# Substitutions in a minibinder against a Chloroflexota methyltransferase-domain protein

The target was the methylated-DNA-[protein]-cysteine S-methyltransferase DNA binding domain-containing protein from Chloroflexota.

Target sequence: MSDSNRRRADHRHEQSAGSGKPPPLERRPLYERIYAVVRLIPRGQVATYGQIAEIVGGCTARMVGYAMAAAPDDVPWQRVVNAQGKVSPRANHWGAELQRQRLIEEGIEFDAEHRMDLARVRWSGPSREWLLEHGYPLEAGDLPPDHPPGWF

Starting binder sequence: HEEEEEEEEEEEGLTPSQRLMRALEKLFDAIGDLANQPGVSPEERKELKKMMLTIAEMLQYLEKQQ

The predicted pose of the binder on its target:
Amino acid sequence: MSDSNRRRADHRHEQSAGSGKPPPLERRPLYERIYAVVRLIPRGQVATYGQIAEIVGGCTARMVGYAMAAAPDDVPWQRVVNAQGKVSPRANHWGAELQRQRLIEEGIEFDAEHRMDLARVRWSGPSREWLLEHGYPLEAGDLPPDHPPGWF
Amino acid sequence: HEEEEEEEEEEEGLTPSQRLMRALEKLFDAIGDLANQPGVSPEERKELKKMMLTIAEMLQYLEKQQ
């Protein structure tokens, strides 16, 4: 028993090498970083393409659009909408009806012009803790809590 | 999808990089249309979406070169 304790202590000095852990999100391809953020959007809430792009950093709303169109089925891509809260006829025509149906099932209401009330259903964003843990940008960086609340 | 006549008119004055981006966007959309057809299996859709992501990465690279 005492010998195993010593070996564990010795291995603590050597553990950082060759851990084999997957790379942190900050080192993964852009679309994996986008998907990780989109998975955080709660059921019944939405985010805009621009909002996701700002959270992820280093990409545009257009790149988020491409990522949503190509998203795996386990990513809630339906929860990412345009800034008008409307299903775009062109950008979503091949998935537009499915997107609207899934959002209705989640409790999102659309008016007669197929718009949702973004003020009611827009996600506030990931927690500051989550952003720090996974290497995403912060609007105030590492500054104290005088940072104004944003879309978080 | 309004392709052939608009392509010829819009290609006037485009750089080679801009022409490539436009072709990639059309390819991305075409693969997306295929992935959404009725009867496409989940496995086939997954492969088509992998192709779309590769194209999206190419578009990202080209946008950064602008």

All structures and outcomes described here were predicted by computation, and none was measured.

## E25Y/E57A

The binder mutant E25Y/E57A had far lower predicted affinity than the starting design. Binder E25, on helix 2, had formed a salt bridge with target R62 and a hydrogen bond to target Y66, while E57, on helix 3, had rested against target Y31. The mutant could not be placed reliably on the target. Losing the charge pair was a plausible cause, although the substitutions were not tested separately.

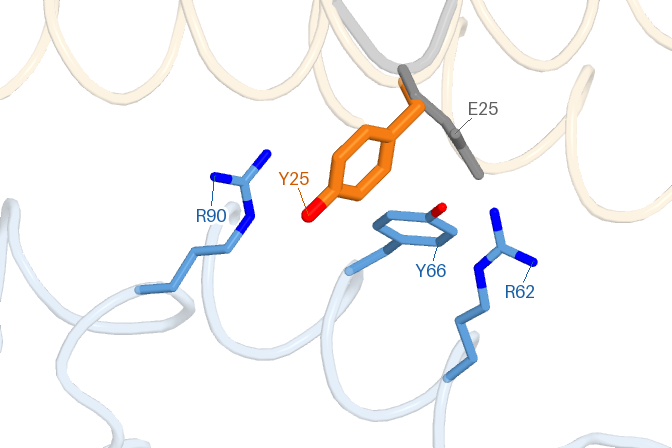
E25Y laid onto the earlier pose near target R62, Y66 and R90, with the old side chain gray, the new one orange and target residues blue. These views use one predicted model apiece and draw its polar contacts as dashes; the text counts only contacts that most of the models share.

## D33R/E63Y

D33R/E63Y was predicted to destabilize the complex severely. Both acidic residues had been peripheral, with D33 on helix 2 grazing target H93 and E63 on helix 3 grazing target M63. No dependable binding mode emerged, and such marginal contacts did not explain so large a loss.

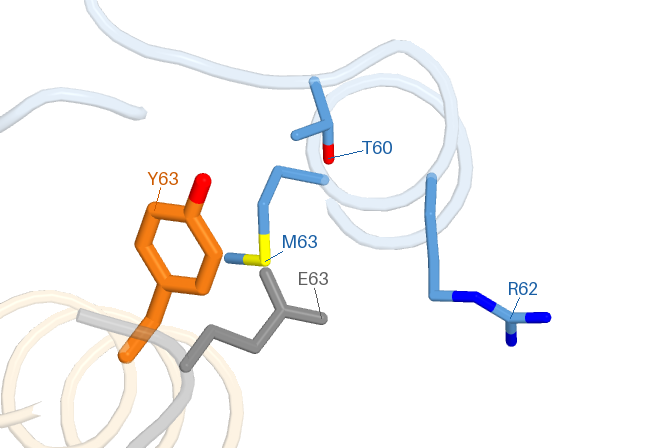
E63Y with target T60, R62 and M63.

## Q60H

Predicted binding improved with Q60H, which became the incumbent. Like the glutamine before it, this helix 3 histidine lay against target L30, and elsewhere binder D29 gained a salt bridge with target R90. The flat ring may have suited the leucine surface better than a flexible amide, or the benefit may have come through the new charge pair.

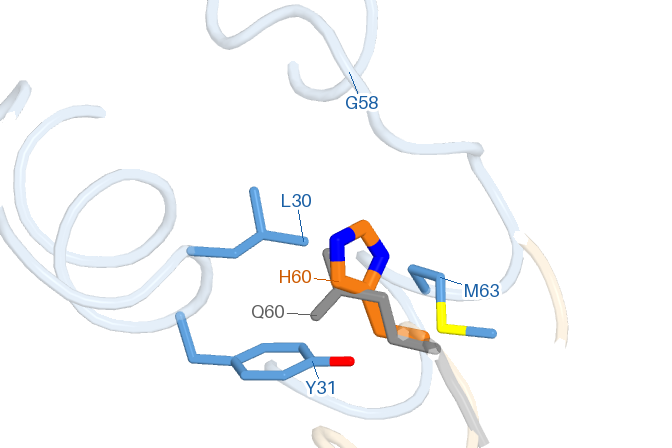
Q60H with target L30, Y31, G58 and M63.

## M52L

The modelled interface deteriorated with M52L. On helix 3, methionine had spanned target A69 and A70, whereas leucine contacted only A70. Both side chains are hydrophobic, so the longer reach of unbranched methionine probably mattered across these two small residues.

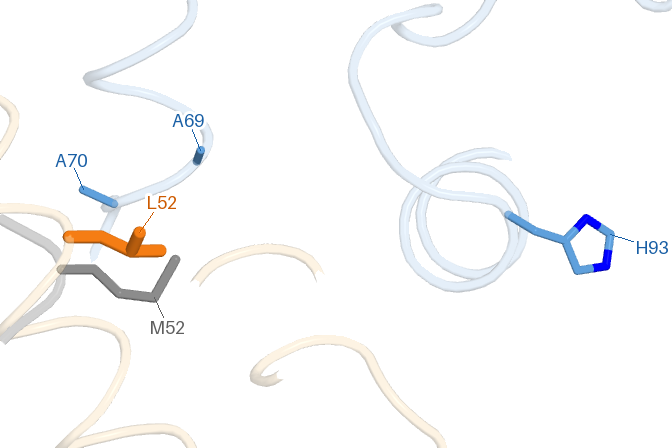
M52L with target A69, A70 and H93.

## G32F

G32F lowered predicted affinity. The helix 2 glycine had made no persistent target contact, and phenylalanine reached target A69 and A91. These added contacts did not account for the decline, though the bulky ring may have been awkward to accommodate.

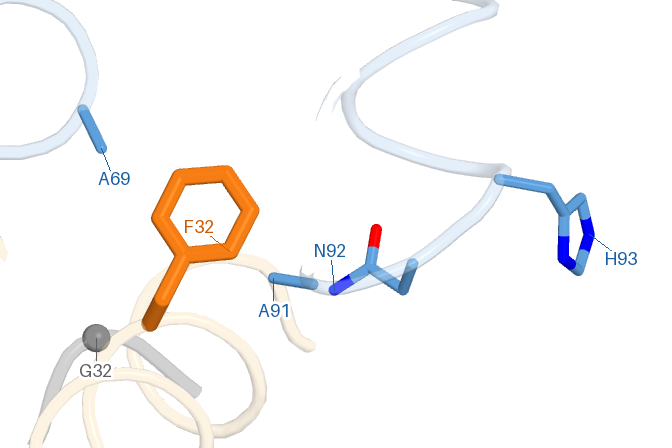
G32F with target A69, A91, N92 and H93.

## E25H/G32S

Predicted binding was reduced for E25H/G32S. Binder H25 lay against target Y66 and preserved the hydrogen bond to it, but not the salt bridge with target R62, while S32 made no lasting contact. The binder shifted, separating its D29 from target R90 and its N36 from target W94. A largely neutral histidine would be a poor partner for arginine, but a contribution from the serine could not be excluded.

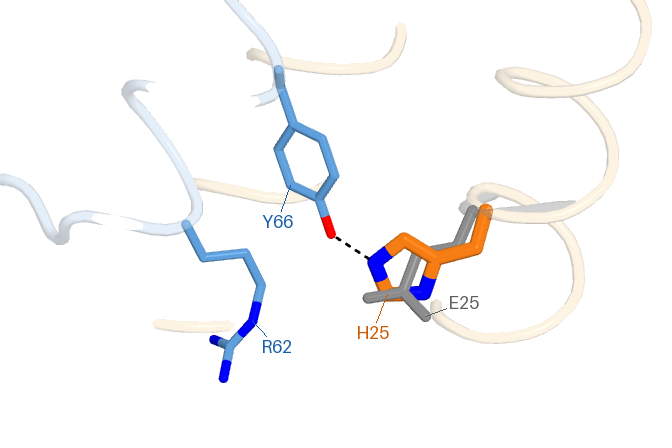
E25H with target R62 and Y66.

## E63F

With E63F, the modelled interface deteriorated sharply. In the incumbent, the glutamate only brushed target T60 and R62. Phenylalanine settled against target T60, and the binder changed position. This displacement may have outweighed the new contact, but the size of the loss remained unexplained.

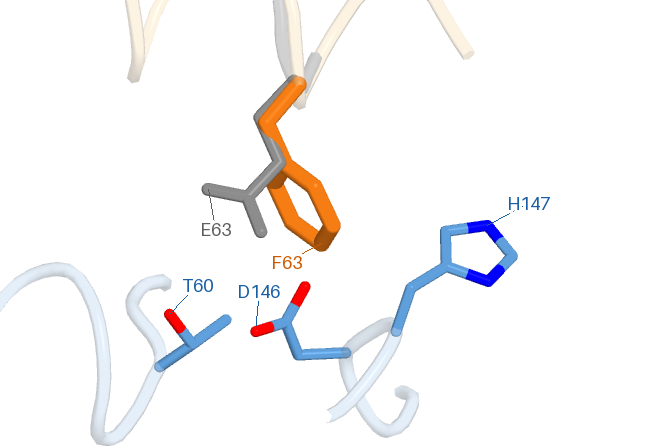
E63F with target T60, D146 and H147, the old binder laid onto the new pose.

## K49V/L59I

K49V/L59I gave much lower predicted affinity. Binder K49 had lain along target A70 and hydrogen-bonded to the backbone of target A71, while L59 had contacted target Y66. The mutant's placement was uncertain. Valine cannot supply that hydrogen bond, and two β-branched residues may also have weakened helix 3, so neither substitution could be singled out.

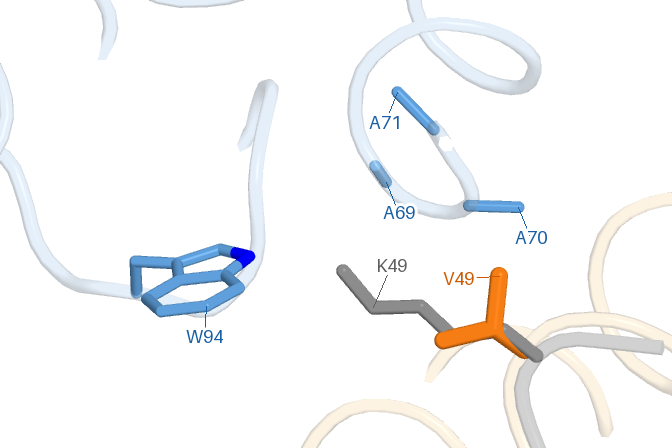
K49V laid onto the earlier pose, with target A69, A70, A71 and W94.

## E25I/F28Y

E25I/F28Y was predicted to destabilize the complex strongly. On helix 2, Y28 retained the phenylalanine's contacts with target Y66 and A69 and added a hydrogen bond to the Y66 backbone. Binder I25, however, lost the salt bridge with target R62 and only skimmed target Y66. The binder moved, and its D29 no longer paired with target R90. The new hydrogen bond apparently could not offset these losses, although the effect of F28Y alone was unknown.

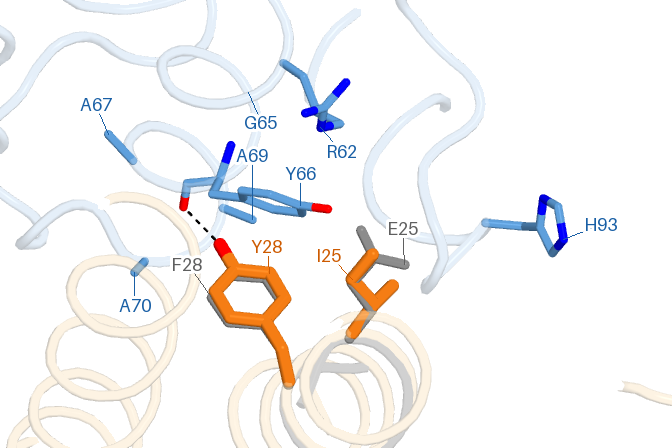
E25I/F28Y with target R62, G65, Y66, A67, A69, A70 and H93.

## E57I

Predicted binding was essentially unchanged by E57I, and the incumbent was retained. Isoleucine kept the contact with target Y31 and also reached target W151. Elsewhere, binder D33 gained packing and a hydrogen bond with target N92, and binder P38 met target W94, but binder L53 lost target A70. The gains and loss may have balanced, and the charge at position 57 appeared dispensable in this background.

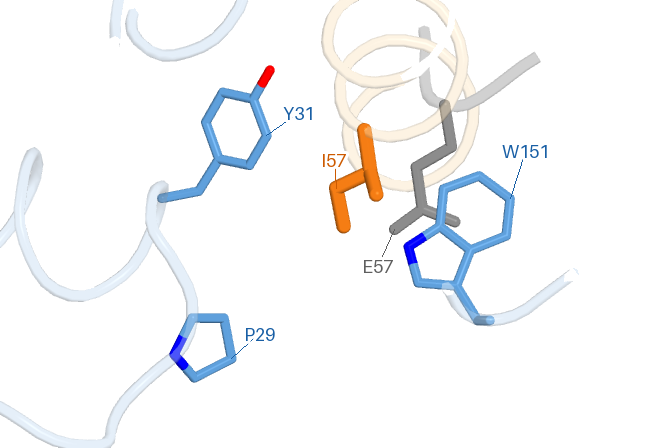
E57I with target P29, Y31 and W151.

## A56L

A56L was predicted to stabilize the complex and joined Q60H in the incumbent. The helix 3 alanine had scarcely reached target M63 and Y66, whereas leucine nestled among target L30, Y66 and A67. Binder E57 also gained contacts with target P29 and L30, including a hydrogen bond to the L30 backbone. The larger side chain probably filled a hydrophobic space that alanine had left open.

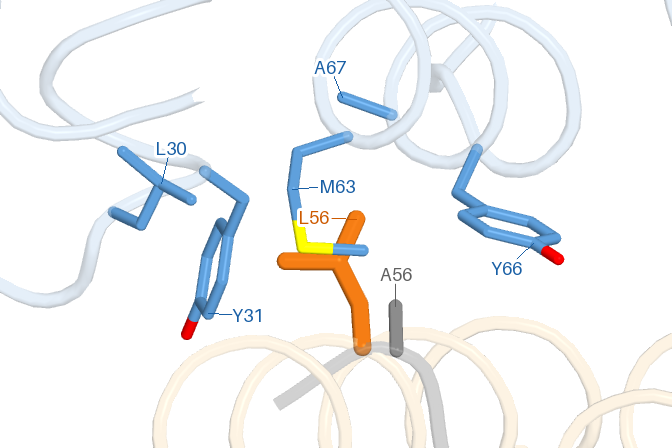
A56L with target L30, Y31, M63, Y66 and A67.

## K49N

K49N greatly reduced predicted binding, and no reliable arrangement of the complex was found. Asparagine can donate hydrogen bonds, but it was probably too short to lie across target A70 and reach the backbone of target A71 as lysine had. A need for length would also fit the earlier mutant containing K49V.

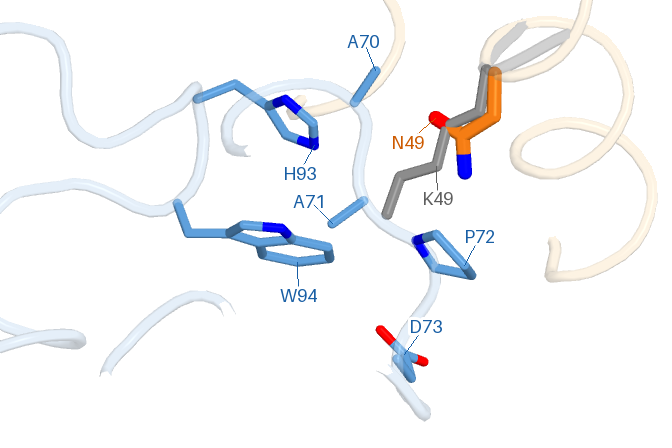
K49N laid onto the earlier pose, with target A70, A71, P72, D73, H93 and W94.

## L59V/H60S

Predicted affinity was far lower for L59V/H60S. Binder L59 had bridged target M63 and Y66, but valine reached only M63. S60 still touched target L30, although binder E57 lost its packing against that residue. Shortening two adjacent side chains likely left this hydrophobic patch less well covered.

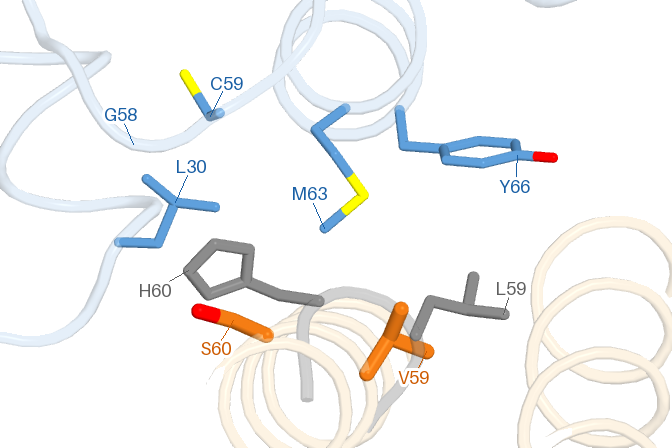
L59V/H60S with target L30, G58, C59, M63 and Y66.

## E25P/L59Q

The modelled interface deteriorated markedly with E25P/L59Q. Proline gave up the salt bridge with target R62 and the hydrogen bond to target Y66, leaving only a glancing contact with the tyrosine. Q59 stayed against target Y66 but lost target M63. Lost polar bonds, proline strain in helix 2 and a polar amide on a hydrophobic surface could each have contributed.

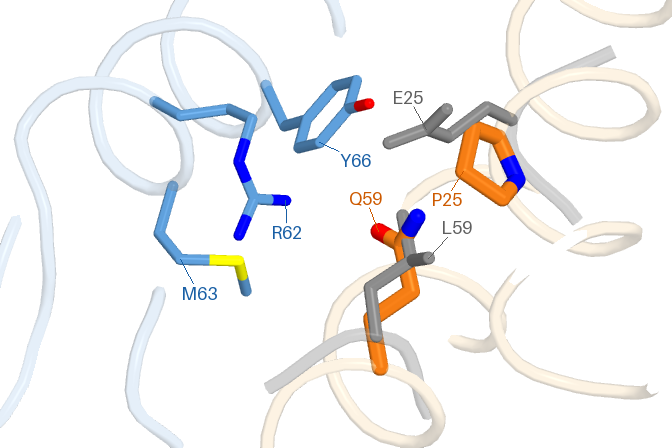
E25P/L59Q with target R62, M63 and Y66.

## L59K

L59K alone was predicted to destabilize the complex substantially. It put a charge where leucine had covered target M63 and Y66, and the binder no longer adopted a well-defined position. Burying that charge would probably be costly. The double mutants carrying isoleucine, valine or glutamine here were also consistent with a preference for leucine's shape and hydrophobicity.

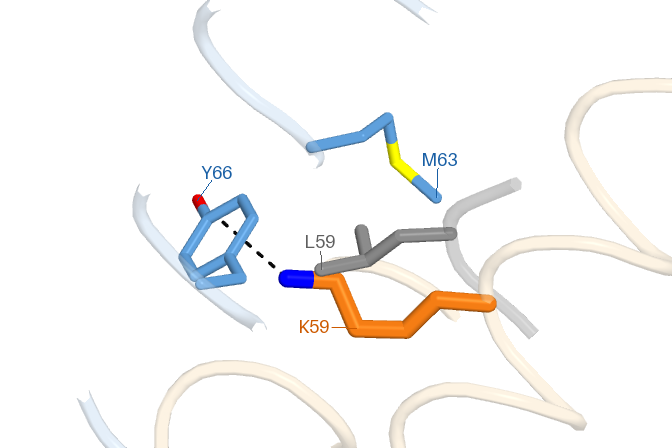
L59K with target M63 and Y66.

## E7D/E63W

Predicted affinity was higher for E7D/E63W, and both substitutions entered the incumbent. Position 7, on helix 1, had no consistent target contact before or after. Binder E63 had contacted only target M63, whereas tryptophan extended over target G58, C59, T60 and M63, although binder L59 lost its contact with that methionine. The broad indole lying across the target loop was the likelier source of the gain, but it was not tested alone. Aromaticity was evidently not sufficient, given the losses with E63F and D33R/E63Y, although both of those mutants lacked L56.

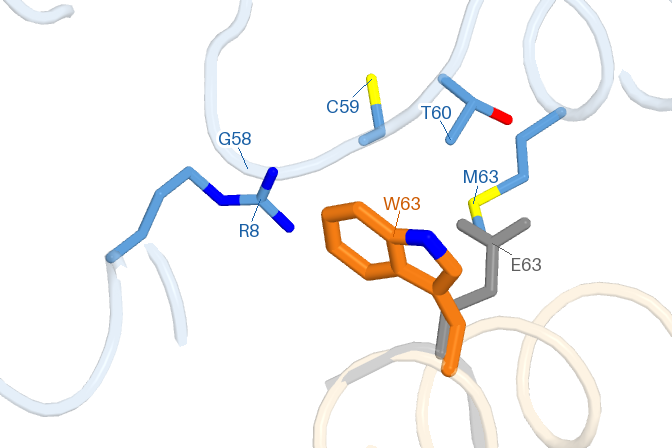
E63W with target R8, G58, C59, T60 and M63, the old binder laid onto the new pose.

## E7D/A56L/Q60H/E63W

The best design overall carried E7D/A56L/Q60H/E63W. Its interface was modelled with confidence, and its predicted binding was greatly improved over the start.

Final binder sequence: HEEEEEDEEEEEGLTPSQRLMRALEKLFDAIGDLANQPGVSPEERKELKKMMLTILEMLHYLWKQQ

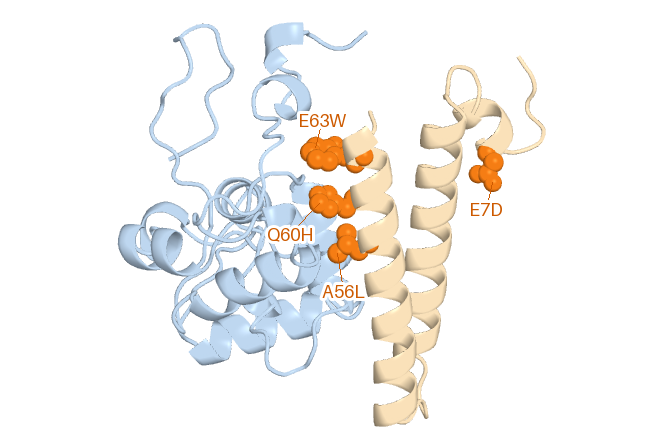
The final complex, with the target pale blue, the binder pale orange and the side chains of E7D/A56L/Q60H/E63W as orange spheres.

The predictions favored a helix 3 whose side chains were large enough to cover the target's nonpolar surface. Binder L56 fitted against target M63, Y66 and A67, with L59 also on Y66. M52 spanned target A69 and A70, and L53 met target Y31 and A70. H60 contacted target L30 and M63 and hydrogen-bonded to the backbone of target G58, beside the loop covered by binder W63. Position 49 favored a long hydrogen-bond donor, lysine. Position 57 tolerated isoleucine before L56 was introduced, but in the final design its glutamate bonded to the backbone of target L30 and Y31.

On helix 2, the favored arrangement paired acidic E25 and D29 with target R62 and R90, respectively, and set aromatic F28 against target Y66 and A69. Binder G32 and N36 engaged the target loop at H93 and W94. The predictions argued against shortening K49, replacing M52 with leucine, placing a charge at 59, or introducing phenylalanine at 32 or 63. On the less direct evidence of double mutants, they also disfavored removing the acid at 25 and shrinking the side chains at 59 and 60.